# Mutations in a nanobody designed against YhjQ

The target was the cysteine-rich protein YhjQ.

Target sequence: MAHEQHQQLLKTLHECMEACNHCFDACLEEEDVKMMAECIRLDRECADMCAYLEQAITRNSPFVKELAGVCAAICEACGNECQKHNHVHCQKCAEACFECAMACKAAA

Starting nanobody (VHH) sequence, numbered sequentially along the chain: EVQLVESGGGLVQPGRSLTLSCAASGFTVSTLEMGWYRQAPGKQRELVAAIYRRSINYADSVKGRFTISRDNAKNSIYLQMNSLRPEDTALYYCAAHDFSTSLDYWGQGTQVTVSS

Folding the sequences together gives this model.
């Protein structure tokens, strides 16, 4: 029941996790990996947080509201870092992160 | 200069409907996260509804009763509030969030009072 009421948020979290993991992997393929280091770190943080929040929602954790607040902050930080880079995978990740941040703020 | 101007608030009986409007200037509503927030006396301000690009999110307490919409031609957002309850009584704010700068913009609010 609770996870069915959050189905759109769960979908958004999954898409954000997927975009961040893809961006993480693509960044490691860039010629100047050191230039991408902060993007890589935040992709990892964001993907892990999205996955954790999805699990917390599904099991009806009493901390979903607090976790959603943290997830929103991490997603916005990741989006802002990825937005700085002209690579397509970074720009797509940034957009997914901003949409996820909005959805998480609504659940917080 | 960014401005958000709310209108449409008022006194209404329980079970009735009300439409709030927010006219934006200084930016294009389609480019930012736009939302409605409310604050009842003695309570923290809470999100009611938000819209960003194609995505819309509602607080659980208003799902199925309230609808947010955006009119890009009028550079405005709206909140259709149906089946109003006394607990919906609050000062309603239009807000915008710019993800690229992390800046928030707020209107001055419009009062909605649901009372018999």
């Amino acid at each position: 029941m609770a996870h069915e009421q959050h189905q759109q948020l769960l979908k958004t979290l999954h898409e954000c996790m997927e975009a961040c993991n893809h961006c993480f992997d693509a960044c490691l393929e860039e010629e100047d990996v050191k230039m991408m280091a902060e993007c890589i770190r935040l992709d990892r943080e964001c993907a892990d947080m999205c996955a954790y929040l999805e699990q917390a929602i599904t099991r009806n954790s009493p901390f979903v509201k607090e976790l959603a607040g943290v997830c929103a902050a991490i997603c916005e930080a990741c989006g802002n870092e990825c937005q700085k880079h002209n690579h397509v995978h970074c720009q797509k990740c940034a957009e997914a992160c901003f949409e996820c941040a909005m959805a998480c703020k609504a659940a917080a | 200069e960014v401005q958000l101007v709310e209108s449409g608030g008022g006194l209404v009986q329980p079970g009735r409907s009300l439409t709030l409007s927010c006219a934006a200037s200084g930016f294009t509503v389609s480019t930012l996260e736009m939302g409605w927030y409310r604050q009842a006396p003695g309570k923290q301000r809470e999100l009611v509804a938000a819209i960003y690009r194609r995505s819309i999110n509602y607080a659980d307490s208003v799902k199925g009763r309230f609808t947010i919409s955006r009119d890009n031609a009028k550079n405005s957002i709206y909140l259709q509030m149906n089946s109003l309850r006394p607990e919906d009584t609050a000062l309603y704010y239009c807000a915008a969030h710019d993800f690229s700068t992390s800046l928030d913009y707020w209107g001055q609010g419009t009062q909605v009072t649901v009372s018999s």

All structures and all changes in binding described here came from prediction, not from measurement.

1. The first design carried S102L in CDR3 of the binder, where the serine formed hydrogen bonds with target E76 and N80. It scored below the starting sequence, which remained the parent sequence. No reliable binding pose emerged, possibly because a leucine side chain cannot hydrogen-bond to these polar partners.

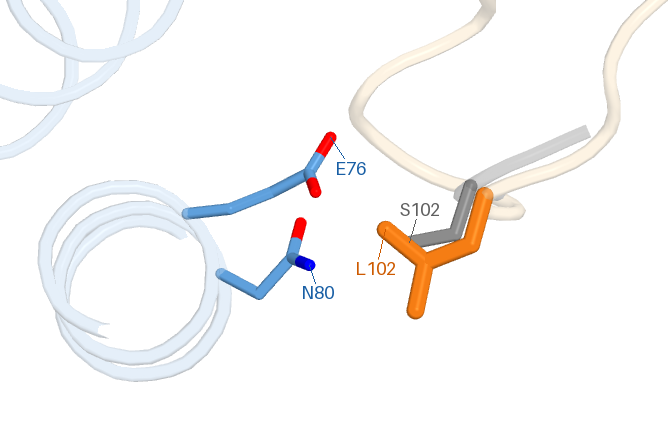
Binder mutation S102L, with the old side chain in gray, the new one in orange, and target E76 and N80 in blue. Here and below, any dashes link polar atoms that lie close in one sampled model; a bond that most other predictions lack is treated as absent in the text.

2. F99T replaced a CDR3 phenylalanine that lay against target E76 and F98 and hydrogen-bonded through its backbone to target N80. The mutation was predicted to impair binding severely, and the nanobody could not be placed with confidence. The small, branched threonine probably could not cover the helical surface occupied by the aromatic ring.

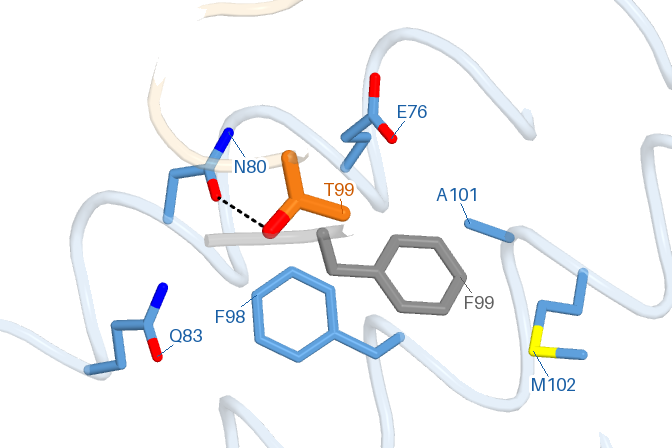
Binder mutation F99T with target E76, N80, Q83, F98, A101 and M102.

3. In CDR2, R53Y changed an arginine that rested on target E95 and formed a salt bridge with it. This design scored below the parent sequence. Its pose was uncertain, but exchanging a flexible, positive side chain for a neutral ring may have been unfavorable beside an acidic part of the target.

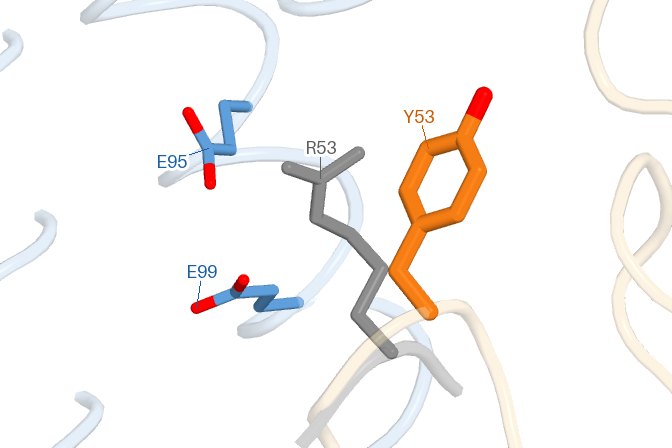
Binder mutation R53Y with target E95 and E99.

4. S55R altered a CDR2 serine that only grazed target E99 and M102. Binding was predicted to be impaired, and no dependable pose was obtained. Although arginine could in principle pair with target E99, its bulk may have been hard to accommodate here.

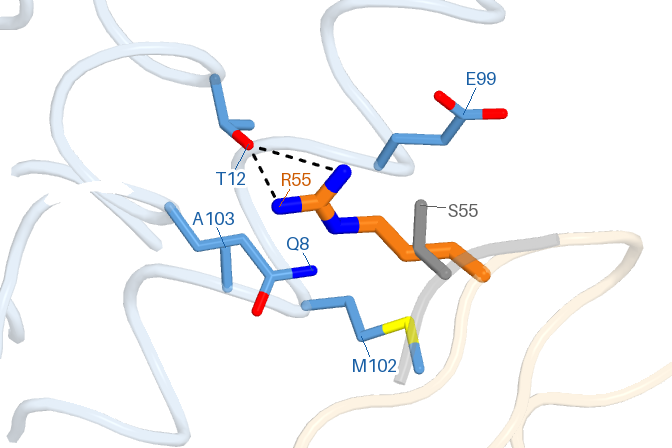
Binder mutation S55R with target Q8, T12, E99, M102 and A103.

5. H97D was made in CDR3, where the histidine packed against target E76 and hydrogen-bonded to it. The design scored far below the parent sequence. The complex was too uncertain for contacts to be assigned, although repulsion between the new aspartate and target E76 was a plausible cause.

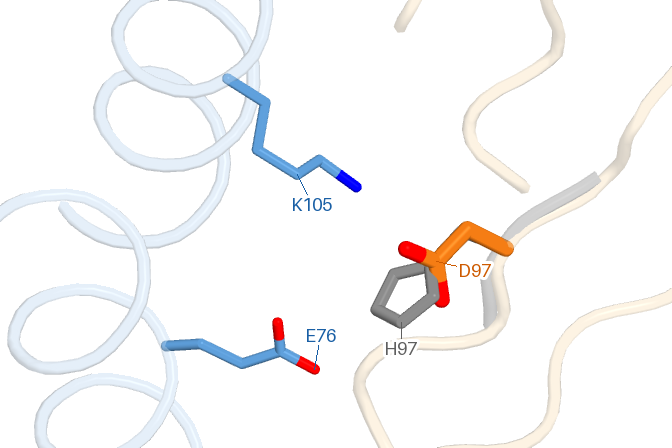
Binder mutation H97D, overlaid on the parent pose, with target E76 and K105.

6. E33Y replaced a CDR1 glutamate that contacted target M102 and formed a salt bridge with target K105. It was predicted to impair binding, leaving the starting sequence as the parent. The pose was unresolved. Tyrosine removed the charge, and its rigid ring may have fitted too poorly to compensate.

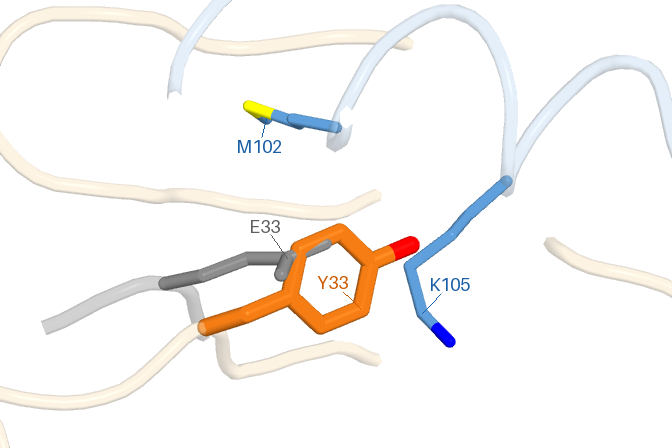
Binder mutation E33Y with target M102 and K105.

7. E33M changed the same glutamate, with its contact to target M102 and salt bridge to K105. The design scored above the parent sequence and replaced it. Methionine packed against both target residues, suggesting that a flexible, nonpolar chain suited M102 and the hydrocarbon stem of K105 better than a charge did. Elsewhere, binder R54 gained a salt bridge with target E95, binder R53 stopped packing on that residue, and binder D60 came against target Q5.

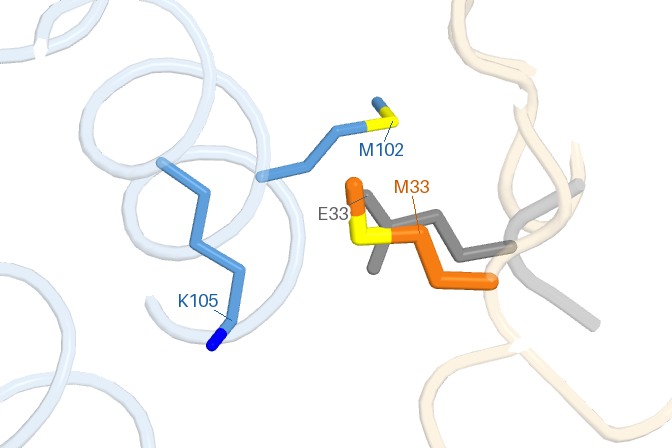
Binder mutation E33M with target M102 and K105.

8. R53K+I56T+N57Y combined three CDR2 mutations. In the parent, R53 lightly touched target Q83, E95 and F98, I56 grazed target M102, and N57 packed against target M102 and A103. The combination was predicted to improve binding and was carried forward with E33M. Binder K53 had no persistent contact, the T56 backbone hydrogen-bonded to target Q8, and Y57 lay on target A106. The tyrosine ring may have covered the flat surface around this alanine, but the gain could not be assigned to any single mutation.

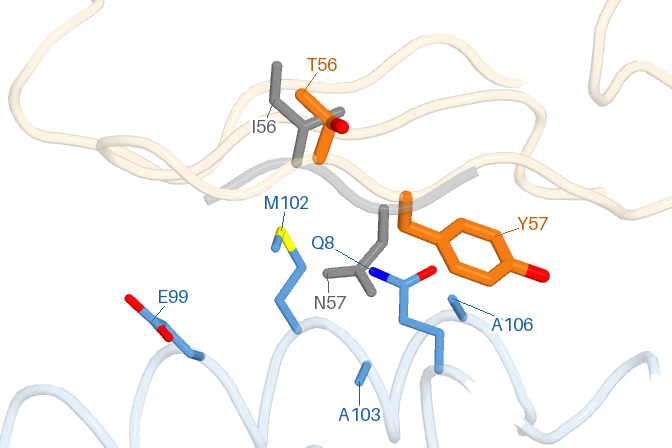
Binder mutations N57Y and I56T with target Q8, E99, M102, A103 and A106.

9. T31S+R54S+T56I spanned CDR1 and CDR2. Neither T31 nor R54 consistently touched the target in the parent, while T56 made its backbone hydrogen bond to target Q8. The design scored about level with the parent sequence and was not adopted. Neither serine made a lasting contact, and I56 kept the bond, as might be expected of a main-chain interaction.

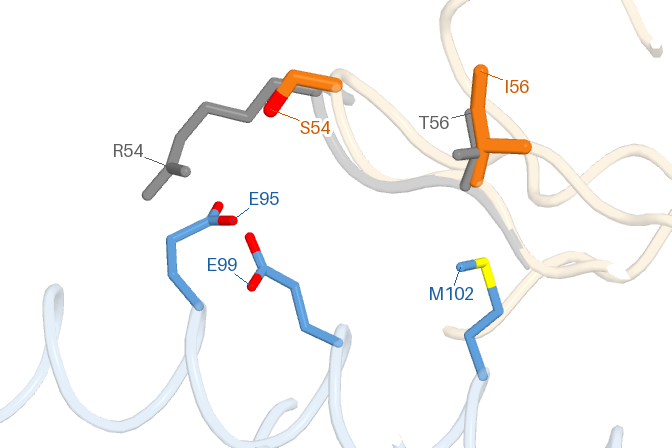
Binder mutations T56I and R54S with target E95, E99 and M102.

10. T101Y changed a CDR3 threonine that had no stable contact with the target. It scored below the parent sequence. The tyrosine found no steady partner either, but the pose shifted. Binder Y52 took over packing and hydrogen bonding with target E76 from binder H97, binder K53 reached target F98, and binder S55 lost its hydrogen bond to target E99. The effect appeared indirect, and the contacts did not clearly explain it.

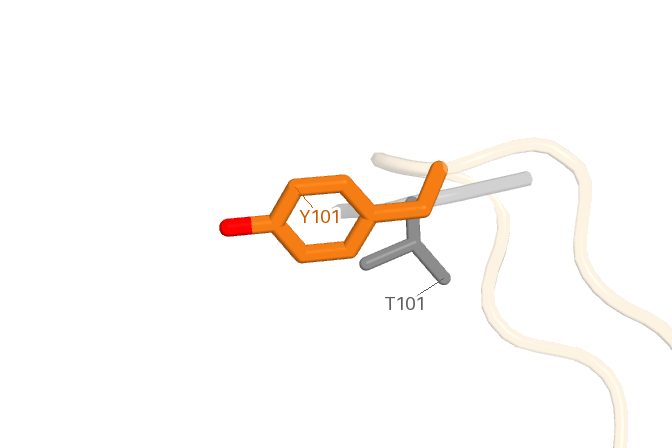
Binder mutation T101Y, with the parent overlaid on the new pose and no target residue near enough to be drawn.

11. S55D replaced the CDR2 serine that, in this parent, hydrogen-bonded to target E99. The mutation was predicted to impair binding. Aspartate sat against E99, bringing negative charges together, and binder Y52 lost its packing on target M102. Repulsion was the likely cause. Taken with S55R, the result suggested a preference for a small, neutral residue here.

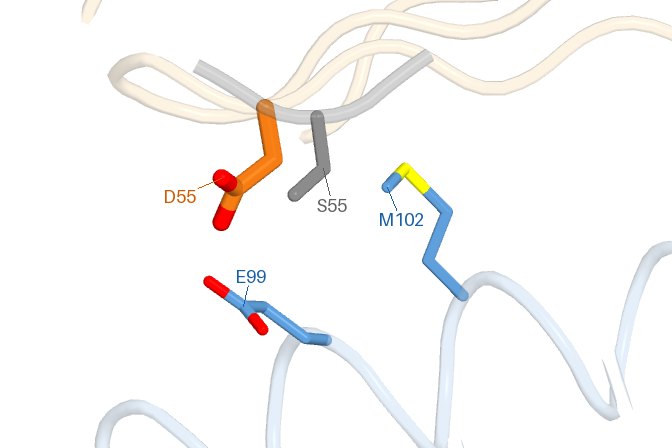
Binder mutation S55D with target E99 and M102.

12. H97Q altered the CDR3 histidine, which now lay against both target E76 and K105 and still hydrogen-bonded to E76. The design scored far above the parent sequence and became the new parent. Glutamine kept only the contact with K105, and the nanobody repositioned. Binder Y52 gained packing and a hydrogen bond with target E76, and framework Y37 met target A106. Lost were the hydrogen bonds from binder S55 to target E99 and from the binder F99 backbone to target N80, along with the contact of binder Y57 with A106. Neutral, flexible glutamine may have allowed a better overall fit without the charge that aspartate had introduced.

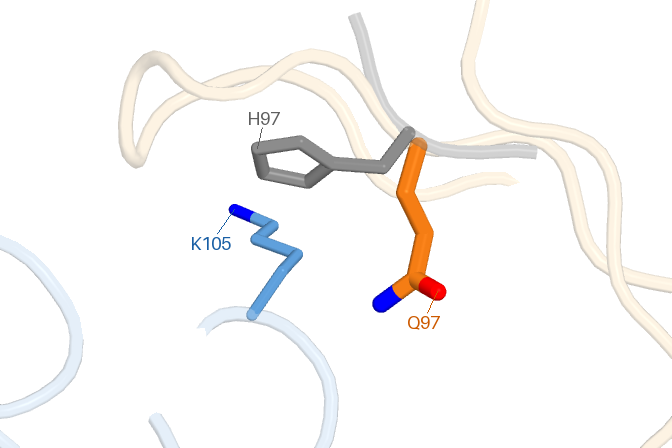
Binder mutation H97Q beside target K105, with the parent overlaid on the new pose.

13. A50V changed a CDR2 alanine that sat against target M102. This was predicted to impair binding greatly, and no trustworthy pose was found. Binder M33 and Y52 also packed around M102, so there was probably no room for the additional methyl groups of valine.

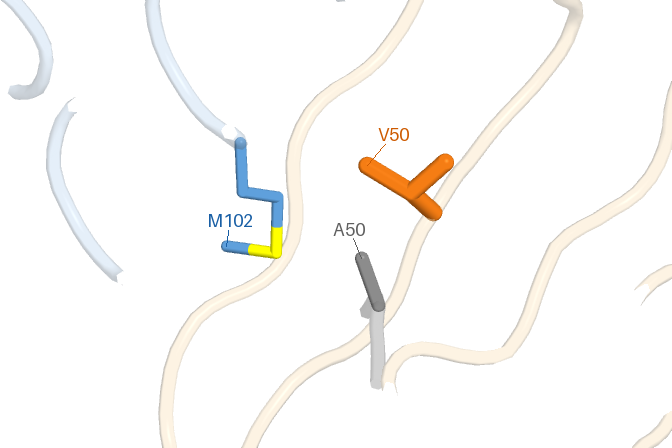
Binder mutation A50V with target M102.

14. D104Y replaced the CDR3 aspartate that formed a salt bridge with target K105. The resulting design scored far below the parent sequence. Tyrosine hydrogen-bonded to K105 instead, and the pose changed, bringing binder L47, Y52 and K53 against target K105, E99 and E95, respectively. Binder M33 came away from K105, binder Y37 left target A106, and Y52 lost its hydrogen bond to target E76. The charge pair had probably helped to hold the parent arrangement in place.

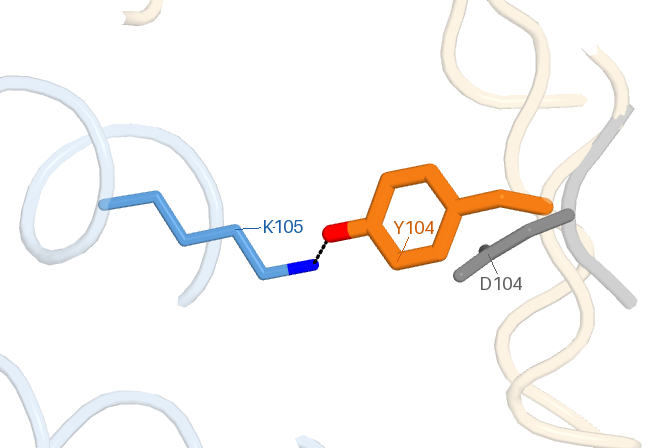
Binder mutation D104Y beside target K105, with the parent overlaid on the new pose.

15. T56I was next made alone, at a CDR2 threonine that now only brushed target E99 and M102. It was predicted to impair binding. Isoleucine made the same marginal contacts, but neighboring binder Y57 no longer packed against target E99. Threonine may have helped to position that tyrosine in this pose, whereas in design 9 the same mutation, with two others and an earlier parent, had brought little net change.

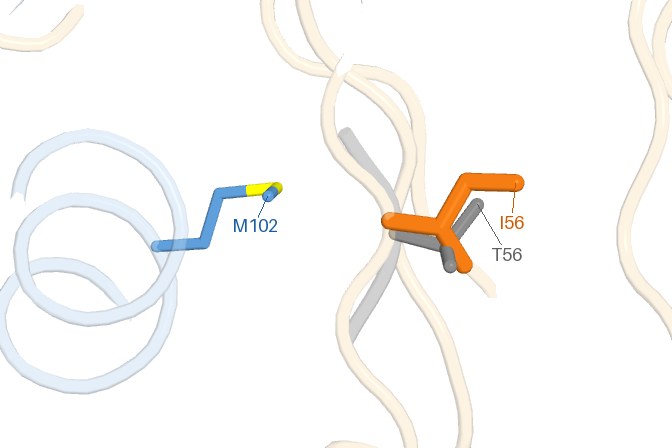
Binder mutation T56I with target M102.

16. S100Y changed a CDR3 serine with no consistent target partner. The design scored far below the parent sequence. Tyrosine packed against target E76, but binder Y37 and A50 lost their respective contacts with target A106 and M102, and the backbone of binder Y58 lost its hydrogen bond to target Q8. Accommodating the ring apparently loosened the interface elsewhere.

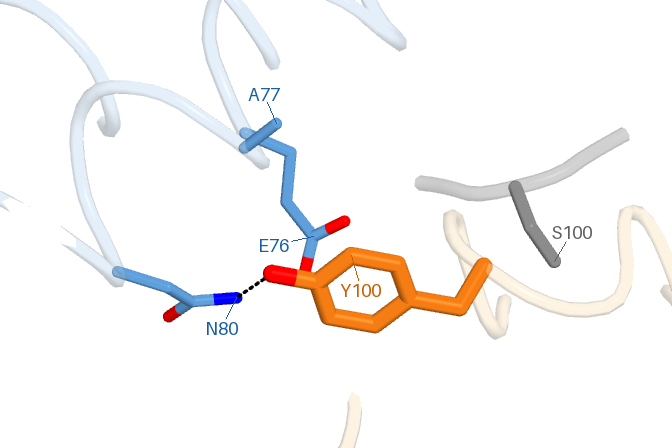
Binder mutation S100Y with target E76, A77 and N80, the parent being overlaid on the new pose.

17. M33E+T56I+L103V placed a mutation in each CDR. Binder M33 had packed against target M102 and K105, T56 had grazed target E99 and M102, and L103 had made no sustained contact. Together the mutations were predicted to impair binding severely, and the pose was undetermined. Designs 7 and 15 suggested that both reversions contributed, although their shares could not be separated from that of L103V.

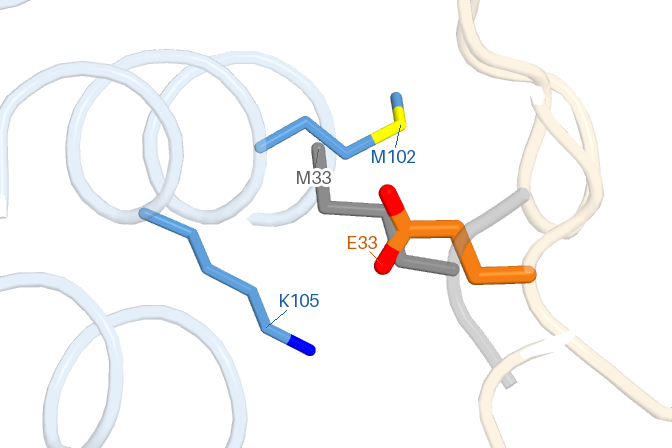
Binder mutation M33E with target M102 and K105.

18. M33W exchanged the CDR1 methionine lying against target M102 and K105 for tryptophan. It scored far below the parent sequence and yielded no reliable pose. As with tyrosine in design 6, a large, rigid ring probably could not adapt to the space that methionine filled.

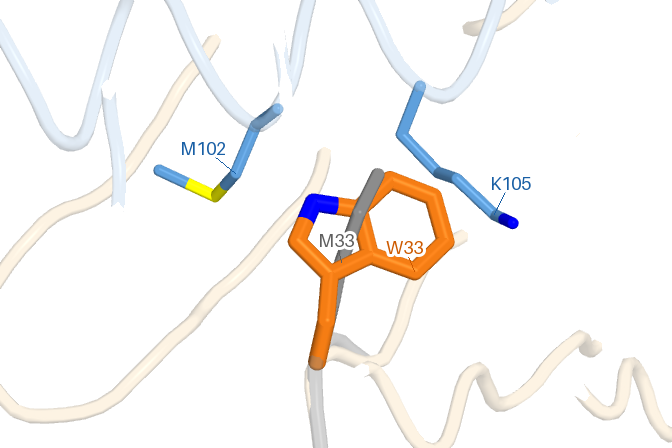
Binder mutation M33W, overlaid on the parent pose, with target M102 and K105.

The best sequence overall was design 12, which carried E33M+R53K+I56T+N57Y+H97Q. It scored far above the starting sequence, and its interface was predicted with confidence.

Final nanobody sequence: EVQLVESGGGLVQPGRSLTLSCAASGFTVSTLMMGWYRQAPGKQRELVAAIYKRSTYYADSVKGRFTISRDNAKNSIYLQMNSLRPEDTALYYCAAQDFSTSLDYWGQGTQVTVSS

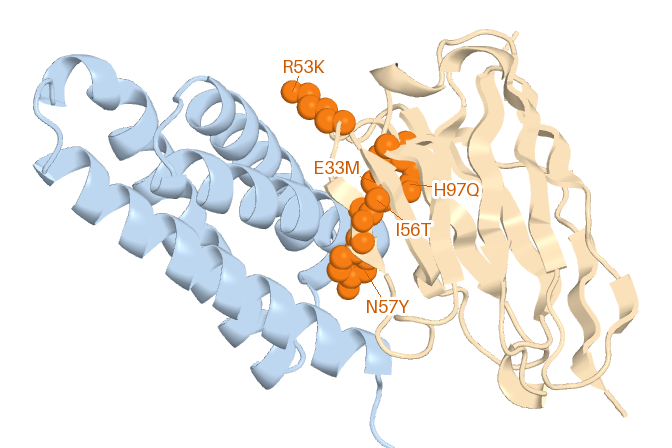
The final complex, with the target in pale blue, the binder in pale orange, and side chains that differ from the start as orange spheres.

The predictions favored a binder that fitted closely around target M102 and K105. A flexible, nonpolar methionine was preferred at binder position 33, touching both, with a small alanine at 50 against M102 and an aspartate at 104 paired with K105. At binder position 97, also against K105, neutral glutamine was favored over histidine. Aromatic binder residues covered the surrounding helical surface: F99 spanned target E76, A101, M102 and K105, while Y52 lay on target F98 and M102 and hydrogen-bonded to E76.

Around this modelled core, framework Y37 and L47 covered target A106, and binder K53 contacted target N80 and F98. Binder Y57 packed along target E99, M102 and A103 and, like the backbones of binder Y58 and D60, hydrogen-bonded to target Q8. Threonine was preferred to isoleucine at binder position 56 in the final pose, while the individual contributions of K53 and Y57 were not isolated.

The predictions argued against aromatic rings at binder position 33, extra bulk at 50, loss of the ring at 99 and loss of the charge at 104. They also disfavored aspartate at 55 or 97, near the target's glutamates, and, in the starting sequence, tyrosine at 53, arginine at 55 and leucine at 102. Even positions 100 and 101, which had no steady contact, scored lower with tyrosine, so an apparently unused loop position was not necessarily free to take a larger side chain.